# A nanobody against the helical face of a glyoxalase

The surface covered by this nanobody lay on a glyoxalase from Actinomycetes. It spanned two helices, the loops beside them and the edges of nearby strands, mixing small or nonpolar side chains with charged ones.

Target sequence: MTSFAAVSVVTHDMAAAIDFYSCLGLRLASGGPTDDHVEFDGEGVRLMLDTETLISQLDPTWRRPTGGHAIALAFQCSAPAEVDALFEALTTLGAKAKQQPWNAFWGQRYASVLDMDGNQVDLFCPL

Starting nanobody: EVQLVESGGGLVQAGGSLRLSCVASGITLSTYYVAWYRQPPGNERDWVATIIKDIPVYADSVKGRFTVSRDNAKNTLYLQMNSLEPEDTATYYCWDQNARIWGQGTLVTVSS

A model of the two together, with the target as the first chain:
């Protein structure tokens, strides 16, 4: 049997990445801002953070991807208004805005930011 | 054991004020996400206010009337509620990202 257990994000700045993902309802389960590997508890899935240094040691061919975003991490808020509030808070804290909050045609309040490494992070709540 | 205990609720006339407290024990309140929610009688739990890494954010219905704050030395989250309206009648709950539990709640009743 197999299951979906974790997502790993490679970061150039562990402290900044921890700060960003800690604002998204994740609990830091192990590691800290000076470590090369950090894990957050999600509900049934872990979010792992690894430094570029660690990943380059394990895979010397690794290069930071360029171009469009092929993957987004999506975080559900408890209310549509919280999508807007969290978007505002994250961008005030320095995250780059990608998509202002809007009522998406598929029935969600939806917004997007970039994390500290340029990865797409979506915020949503069913309407 | 980890607990969140809300207090400060009661009966108040419209236009009045109350200050709610949520004391955490067995864990330190998160520096990243602590929040107030409320559940009106017979309705779903609604988001009220959150502190996200020192940035307070509010639901539109309470903005300008409610103030969320914290005292880290007392491990306590506060909600100052001013200009209370009958629509604010609810059981108020705190939520802490570290604890990830609901407290028992404190009832606020606003009469006309």
């Amino acid at each position: 049997m197999t299951s979906f257990a974790a997502v790993s994000v490679v970061t150039h700045d562990m402290a900044a990445a921890i700060d960003f993902y800690s604002c998204l309802g994740l609990r830091l389960a192990s590691g800290g801002p000076t470590d090369d590997h950090v894990e957050f508890d999600g509900e049934g899935v872990r979010l792992m953070l690894d430094t570029e240094t660690l990943i380059s040691q394990l895979d010397p061919t690794w290069r930071r991807p360029t171009g469009g975003h092929a993957i987004a991490l999506a975080f559900q808020c408890s209310a549509p208004a919280e999508v807007d509030a969290l978007f505002e808070a994250l961008t005030t804290l320095g995250a780059k805005a990608k998509q202002q909050p809007w009522n998406a045609f598929w029935g969600q309040r939806y917004a997007s930011v970039l994390d500290m490494d340029g990865n797409q992070v979506d915020l949503f709540c069913p309407l | 054991e980890v607990q969140l205990v809300e207090s400060g609720g009661g009966l108040v006339q419209a236009g009045g004020s109350l200050r709610l407290s949520c004391v955490a024990s067995g864990i330190t309140l998160s520096t990243y996400y602590v929040a107030w929610y409320r559940q009106p009688p017979g309705n779903e739990r609604d988001w009220v206010a959150t502190i996200i890494k020192d940035i307070p954010v509010y639901a539109d219905s309470v903005k300008g009337r409610f103030t969320v704050s914290r005292d880290n030395a007392k491990n306590t989250l506060y909600l100052q509620m001013n200009s209370l309206e009958p629509e604010d009648t609810a059981t108020y709950y705190c939520w802490d990202q570290n604890a990830r539990i609901w407290g028992q709640g404190t009832l606020v009743t606003v009469s006309s």

Residues are numbered sequentially along each chain, not by an antibody convention. All structures and binding outcomes here were computed predictions, not measurements. Each candidate was made from, and compared with, the best design so far, called the template.

## CDR1 and CDR2 on the helices

The first candidate carried Y32V. In CDR1, Y32 had hydrogen-bonded to target D19 and rested against D19, S22 and C23. The mutation was predicted to impair binding severely. No reliable pose emerged, perhaps because valine offered neither a broad ring to cover the helix nor a hydroxyl to reach D19.

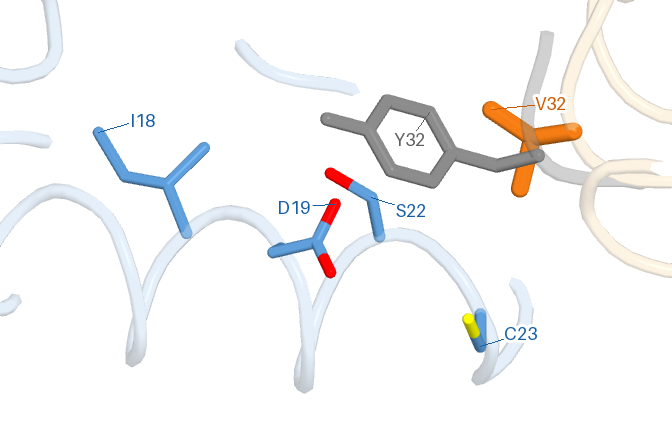
Y32V beside target I18, D19, S22 and C23, with the old side chain gray, the new one orange and target residues blue. Dashes in these pictures mark polar contacts in a single prediction; the text follows the consensus of the predictions, so the two can differ.

T50H changed a CDR2 threonine that had only grazed target E82. Owing to this mutation, the modelled complex weakened greatly, and the binder could not be placed with confidence. So light a contact did not explain the loss, though histidine may have been too bulky for the space.

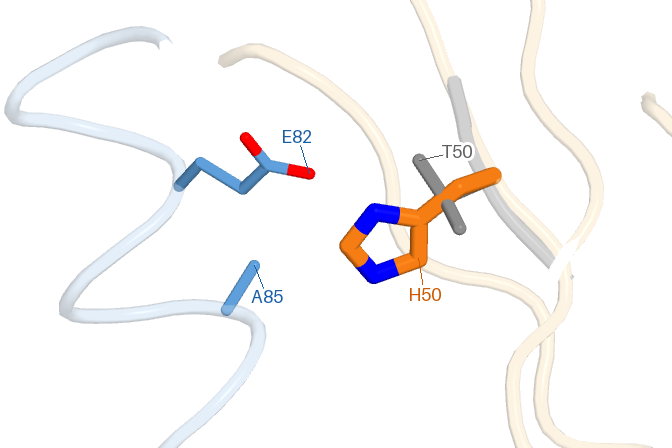
T50H near target E82 and A85, with the variant laid onto the earlier pose.

The next candidate paired K53D with Q97S. In CDR2, K53 had formed a salt bridge with target D19 and leaned on L93; in CDR3, Q97 had lain against target G25 and hydrogen-bonded to the backbone of S22, G25 and L26. Against the template, the pair was predicted to make a far poorer binder. No dependable pose resulted. Aspartate might have repelled D19, and serine might have fallen short of the backbone, but their effects could not be separated.

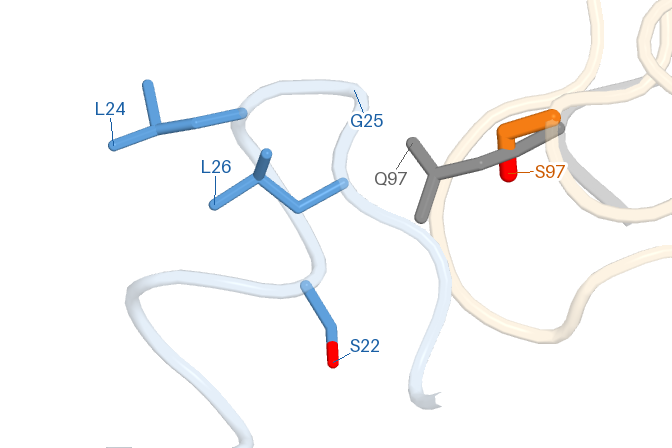
Q97S near target S22, L24, G25 and L26, with the variant laid onto the earlier pose.

Y33M removed a CDR1 tyrosine that had hydrogen-bonded to target E82. Between candidate and template, predicted binding was about a tie, so the template stayed. M33 brushed target C23, L24 and G25. Meanwhile, binder Y37 gained a hydrogen bond to E82, the backbone of binder N98 gained one to R27, and binder R100 gained one to the backbone of D41. These bonds may have made up for the loss.

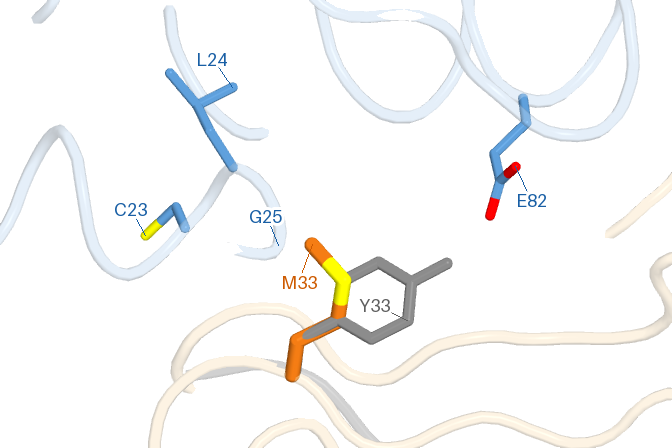
Y33M among target C23, L24, G25 and E82.

Y32F and I55D came together. Y32 had bonded to target D19, while I55 in CDR2 had nestled against target A89, T92 and L93. The combination appeared highly detrimental to predicted binding and yielded no trustworthy pose. It both removed a hydroxyl and put a charge on a largely nonpolar patch, where shedding water is costly. Neither mutation could be blamed alone.

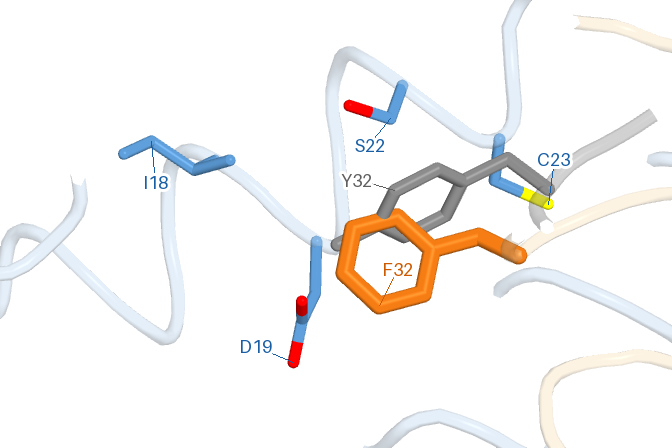
Y32F beside target I18, D19, S22 and C23.

## CDR3 along the loop and strand edge

Q97N shortened the side chain that had bonded to the backbone of target S22, G25 and L26. When assessed, this candidate outperformed the template in predicted binding and replaced it. N97 made only light contact with target S22, G25, L26 and R27, while binder R100 gained a salt bridge to E43. The shorter amide may have let CDR3 settle more favorably, even with less direct bonding of its own.

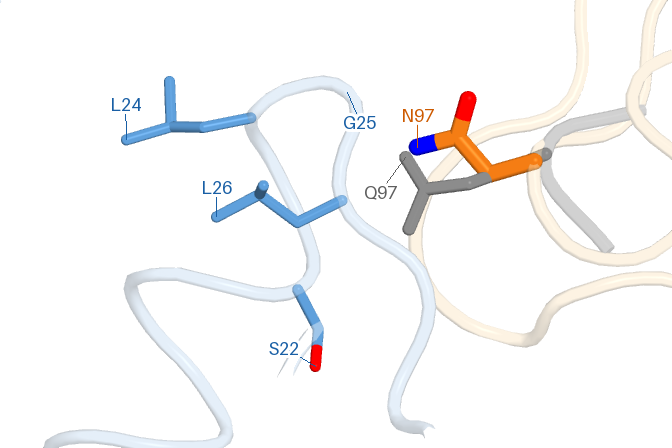
Q97N beside target S22, L24, G25 and L26.

R100L, made on the new template, replaced the arginine that had lain against target R27 and paired with E43. It was predicted to impair binding. Leucine kept the contact with R27 but could form no salt bridge, suggesting that the positive charge had been useful.

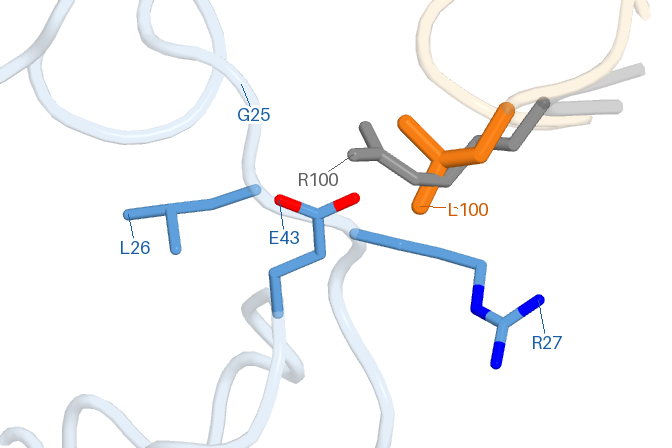
R100L near target G25, L26, R27 and E43.

N98Y enlarged a CDR3 residue that had just skimmed target R27. With this mutation, the computed complex weakened. Tyrosine also just skimmed R27, although binder K53 gained packing against D19 and C23, and binder N97 against G25. These contacts did not explain the decline.

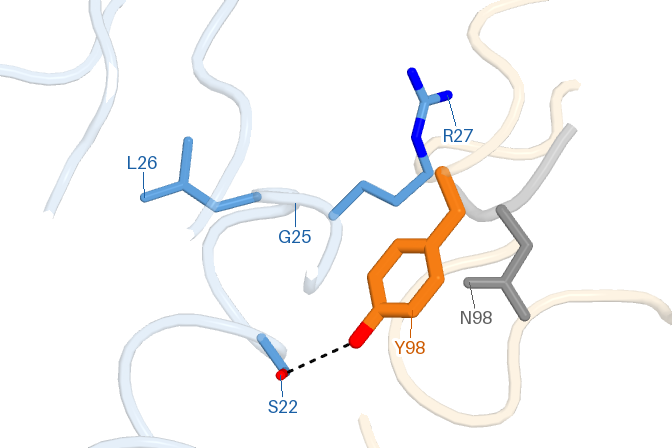
N98Y near target S22, G25, L26 and R27.

## Ring positions and charges across the face

Y32R put arginine where tyrosine had covered target D19, S22 and C23 and bonded to D19. Relative to the template, it was predicted to leave a much poorer binder, with no credible pose. A positive charge might have seemed a natural partner for D19, but a flexible chain probably could not reproduce the fit of a flat ring.

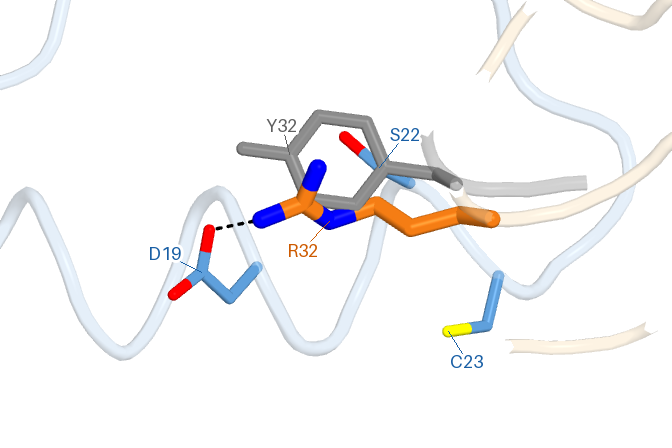
Y32R beside target D19, S22 and C23.

Another candidate combined Y33A with I52R. Y33 had bonded to target E82, and I52 in CDR2 had sat against target C23, L86 and A89. The predicted advantage went to the template by a wide margin, and the candidate's pose was uncertain. Forcing arginine into the nonpolar patch between the helices was a plausible cause. However, the earlier tolerance of methionine at position 33 did not clear the much smaller alanine.

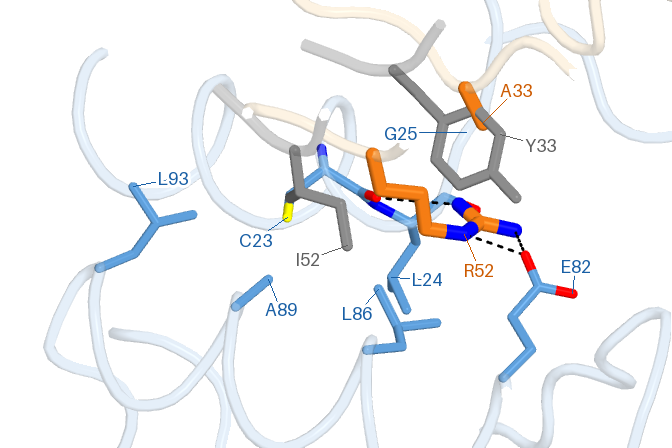
I52R and Y33A among target C23, L24, G25, E82, L86, A89 and L93.

K53N and R100E altered two positive residues. K53 had paired with target D19 and touched L93, while R100 had paired with E43 and touched R27. Together, the mutations appeared very damaging to modelled binding. N53 merely grazed C23 and L93, and E100 stayed against R27, now forming a salt bridge with it. Binder Y33 and N97 gained packing on G25 and I52 on A85, while I55 lost L93. The new contacts apparently could not repay the lost ones, though each mutation's share was unknown.

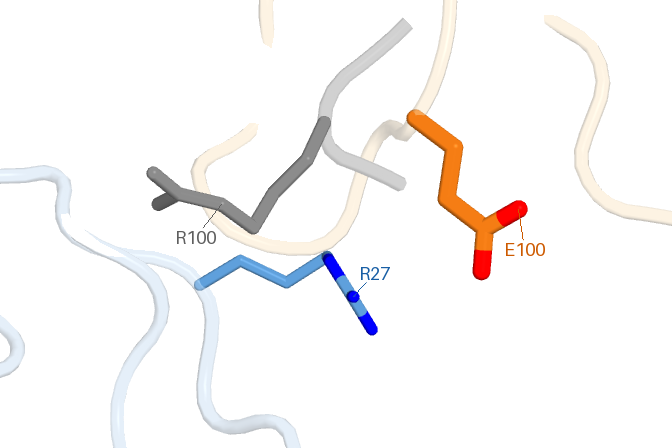
R100E beside target R27, with the old binder laid onto the new pose.

## The space beside target G25

N97F placed a ring where asparagine had lightly met target S22, G25, L26 and R27. On assessment, the candidate fell far below the template in predicted binding. It had no convincing pose. Phenylalanine probably crowded this stretch, and it could offer no hydrogen bond to the exposed backbone.

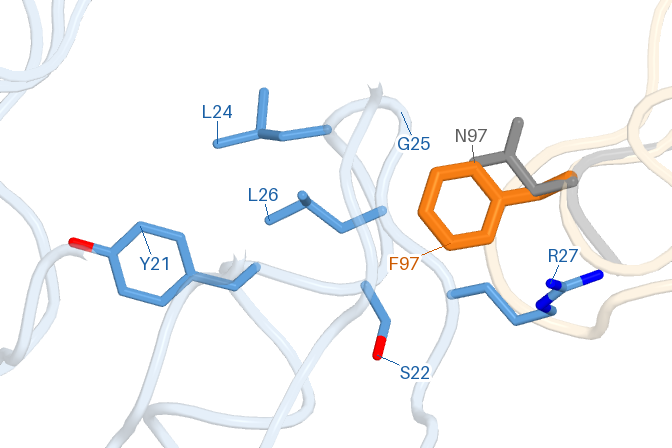
N97F near target Y21, S22, L24, G25, L26 and R27, with the variant laid onto the earlier pose.

N97W replaced the same lightly touching asparagine with tryptophan. This mutation was predicted to impair binding sharply, and the pose was again unreliable. Taken with phenylalanine and glutamine, it suggested that light contact here reflected a site suited to a compact polar group, with little spare room.

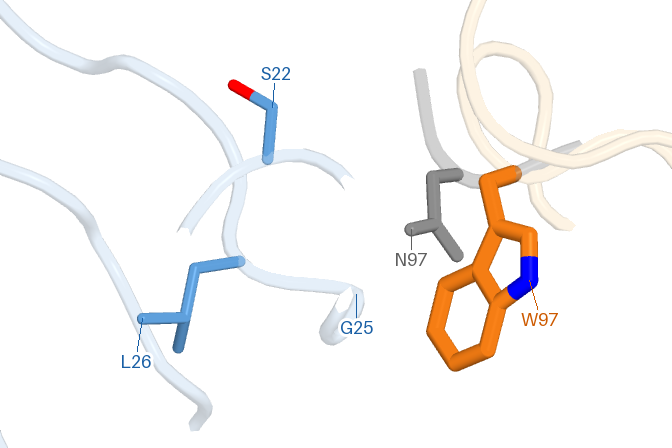
N97W beside target S22, G25 and L26.

## In and around CDR1 and CDR2

D54S changed a CDR2 aspartate that had made no lasting contact with the target. The modelled complex stayed about as strong as before, and the template was kept. Serine made no lasting contact either, so the negative charge seemed dispensable.

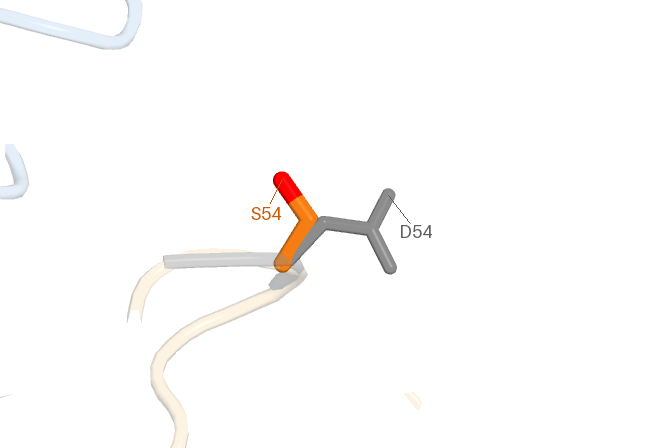
D54S, with no target residue close enough to be drawn.

Y32F was then tried alone, removing only the hydroxyl from the tyrosine that had bonded to target D19 and covered S22 and C23. Against the template, it was predicted to leave a poorer binder. The ring still lay on D19, S22 and C23, but the hydrogen bond was gone. The loss was milder than with valine or arginine, suggesting that the ring secured the fit and the hydroxyl added to it.

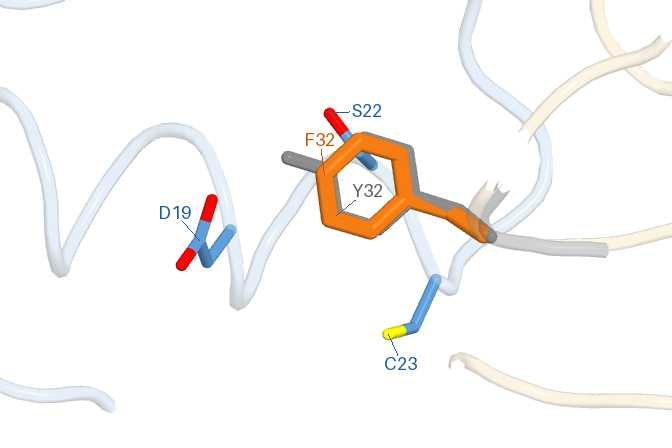
Y32F beside target D19, S22 and C23.

V57G stripped away a CDR2 side chain that had pressed against target A85. In predicted binding, the advantage went to the candidate, which became the template with Q97N retained. Glycine hardly touched A85, so contacts did not account for the gain. Less crowding or a freer backbone may have helped neighboring residues settle.

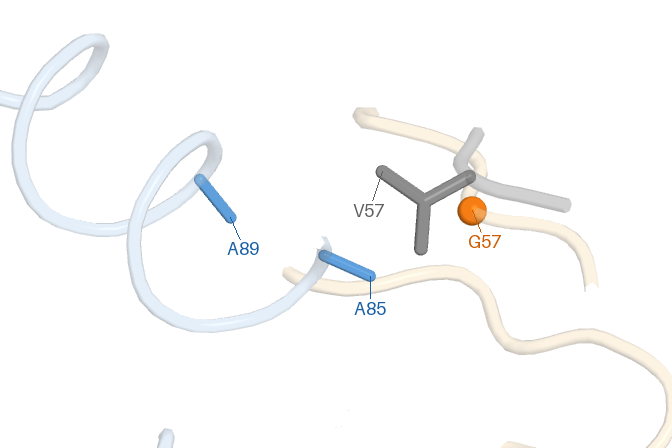
V57G near target A85 and A89.

S30G in CDR1 and D54T in CDR2 changed residues that had both lacked persistent target contacts. The pair appeared beneficial to predicted binding and was carried forward. G30 remained out of steady contact, T54 brushed target L93, and binder R100 gained a salt bridge with D41 and a hydrogen bond to its backbone. A subtle shift in the loops could have been responsible, but neither mutation could be credited alone.

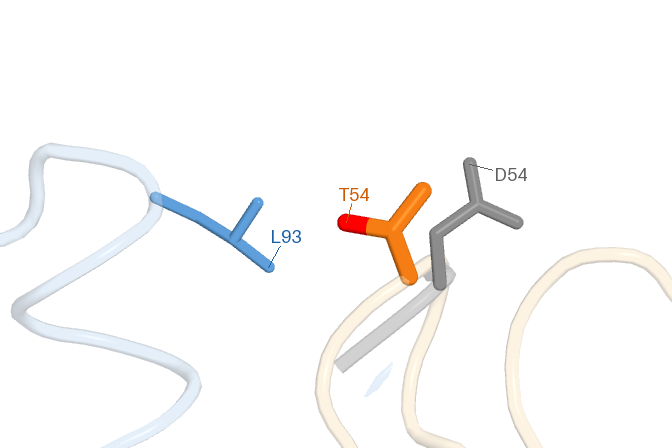
D54T beside target L93.

## What the target asked of a binder

That candidate was the best overall. It carried S30G, D54T, V57G and Q97N, and its predicted binding was far better than the starting nanobody's, with a confidently modelled interface.

Final nanobody: EVQLVESGGGLVQAGGSLRLSCVASGITLGTYYVAWYRQPPGNERDWVATIIKTIPGYADSVKGRFTVSRDNAKNTLYLQMNSLEPEDTATYYCWDNNARIWGQGTLVTVSS

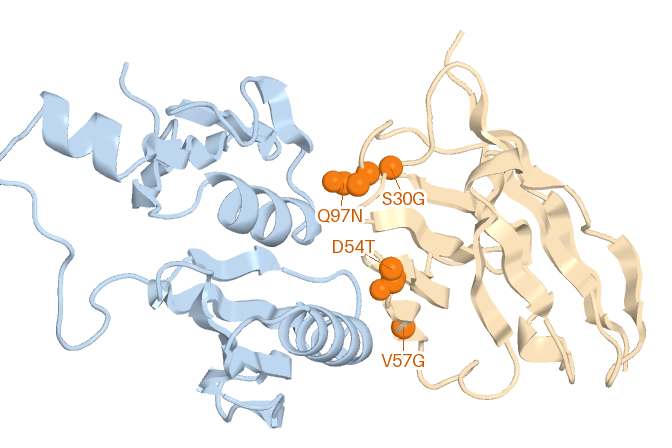
The whole final complex, with the target pale blue, the binder pale orange and side chains that differ from the start as orange spheres.

On the helices, the predictions favored tyrosine at binder position 32, with its ring over target D19, S22 and C23 and its hydroxyl bonded to D19. They were also consistent with keeping K53 paired with D19, and nonpolar I52 and I55 on the patch formed by C23, L86, A89, T92 and L93, although those positions were only mutated in pairs. Binder Y33 bonded to E82 but could give way to methionine. Framework Y37 held target S78, and W47 covered A79, A81, E82 and A85; neither was tested.

In CDR3, the predictions favored a compact amide at 97, which finally lay against target G25 and bonded to the backbone of L26. They also favored arginine at 100, within reach of acidic D41 and E43, despite the like charge of R27 nearby. In CDR2, glycine was preferred to valine at 57.

The predictions argued against larger rings at 50, 97 and 98, loss of the ring or hydroxyl at 32, and loss of the positive charge at 100. More tentatively, they discouraged charges at 52 and 55 and removal of the lysine at 53. Overall, they favored preserving the helix contacts while keeping the side chains at 57 and 97 small.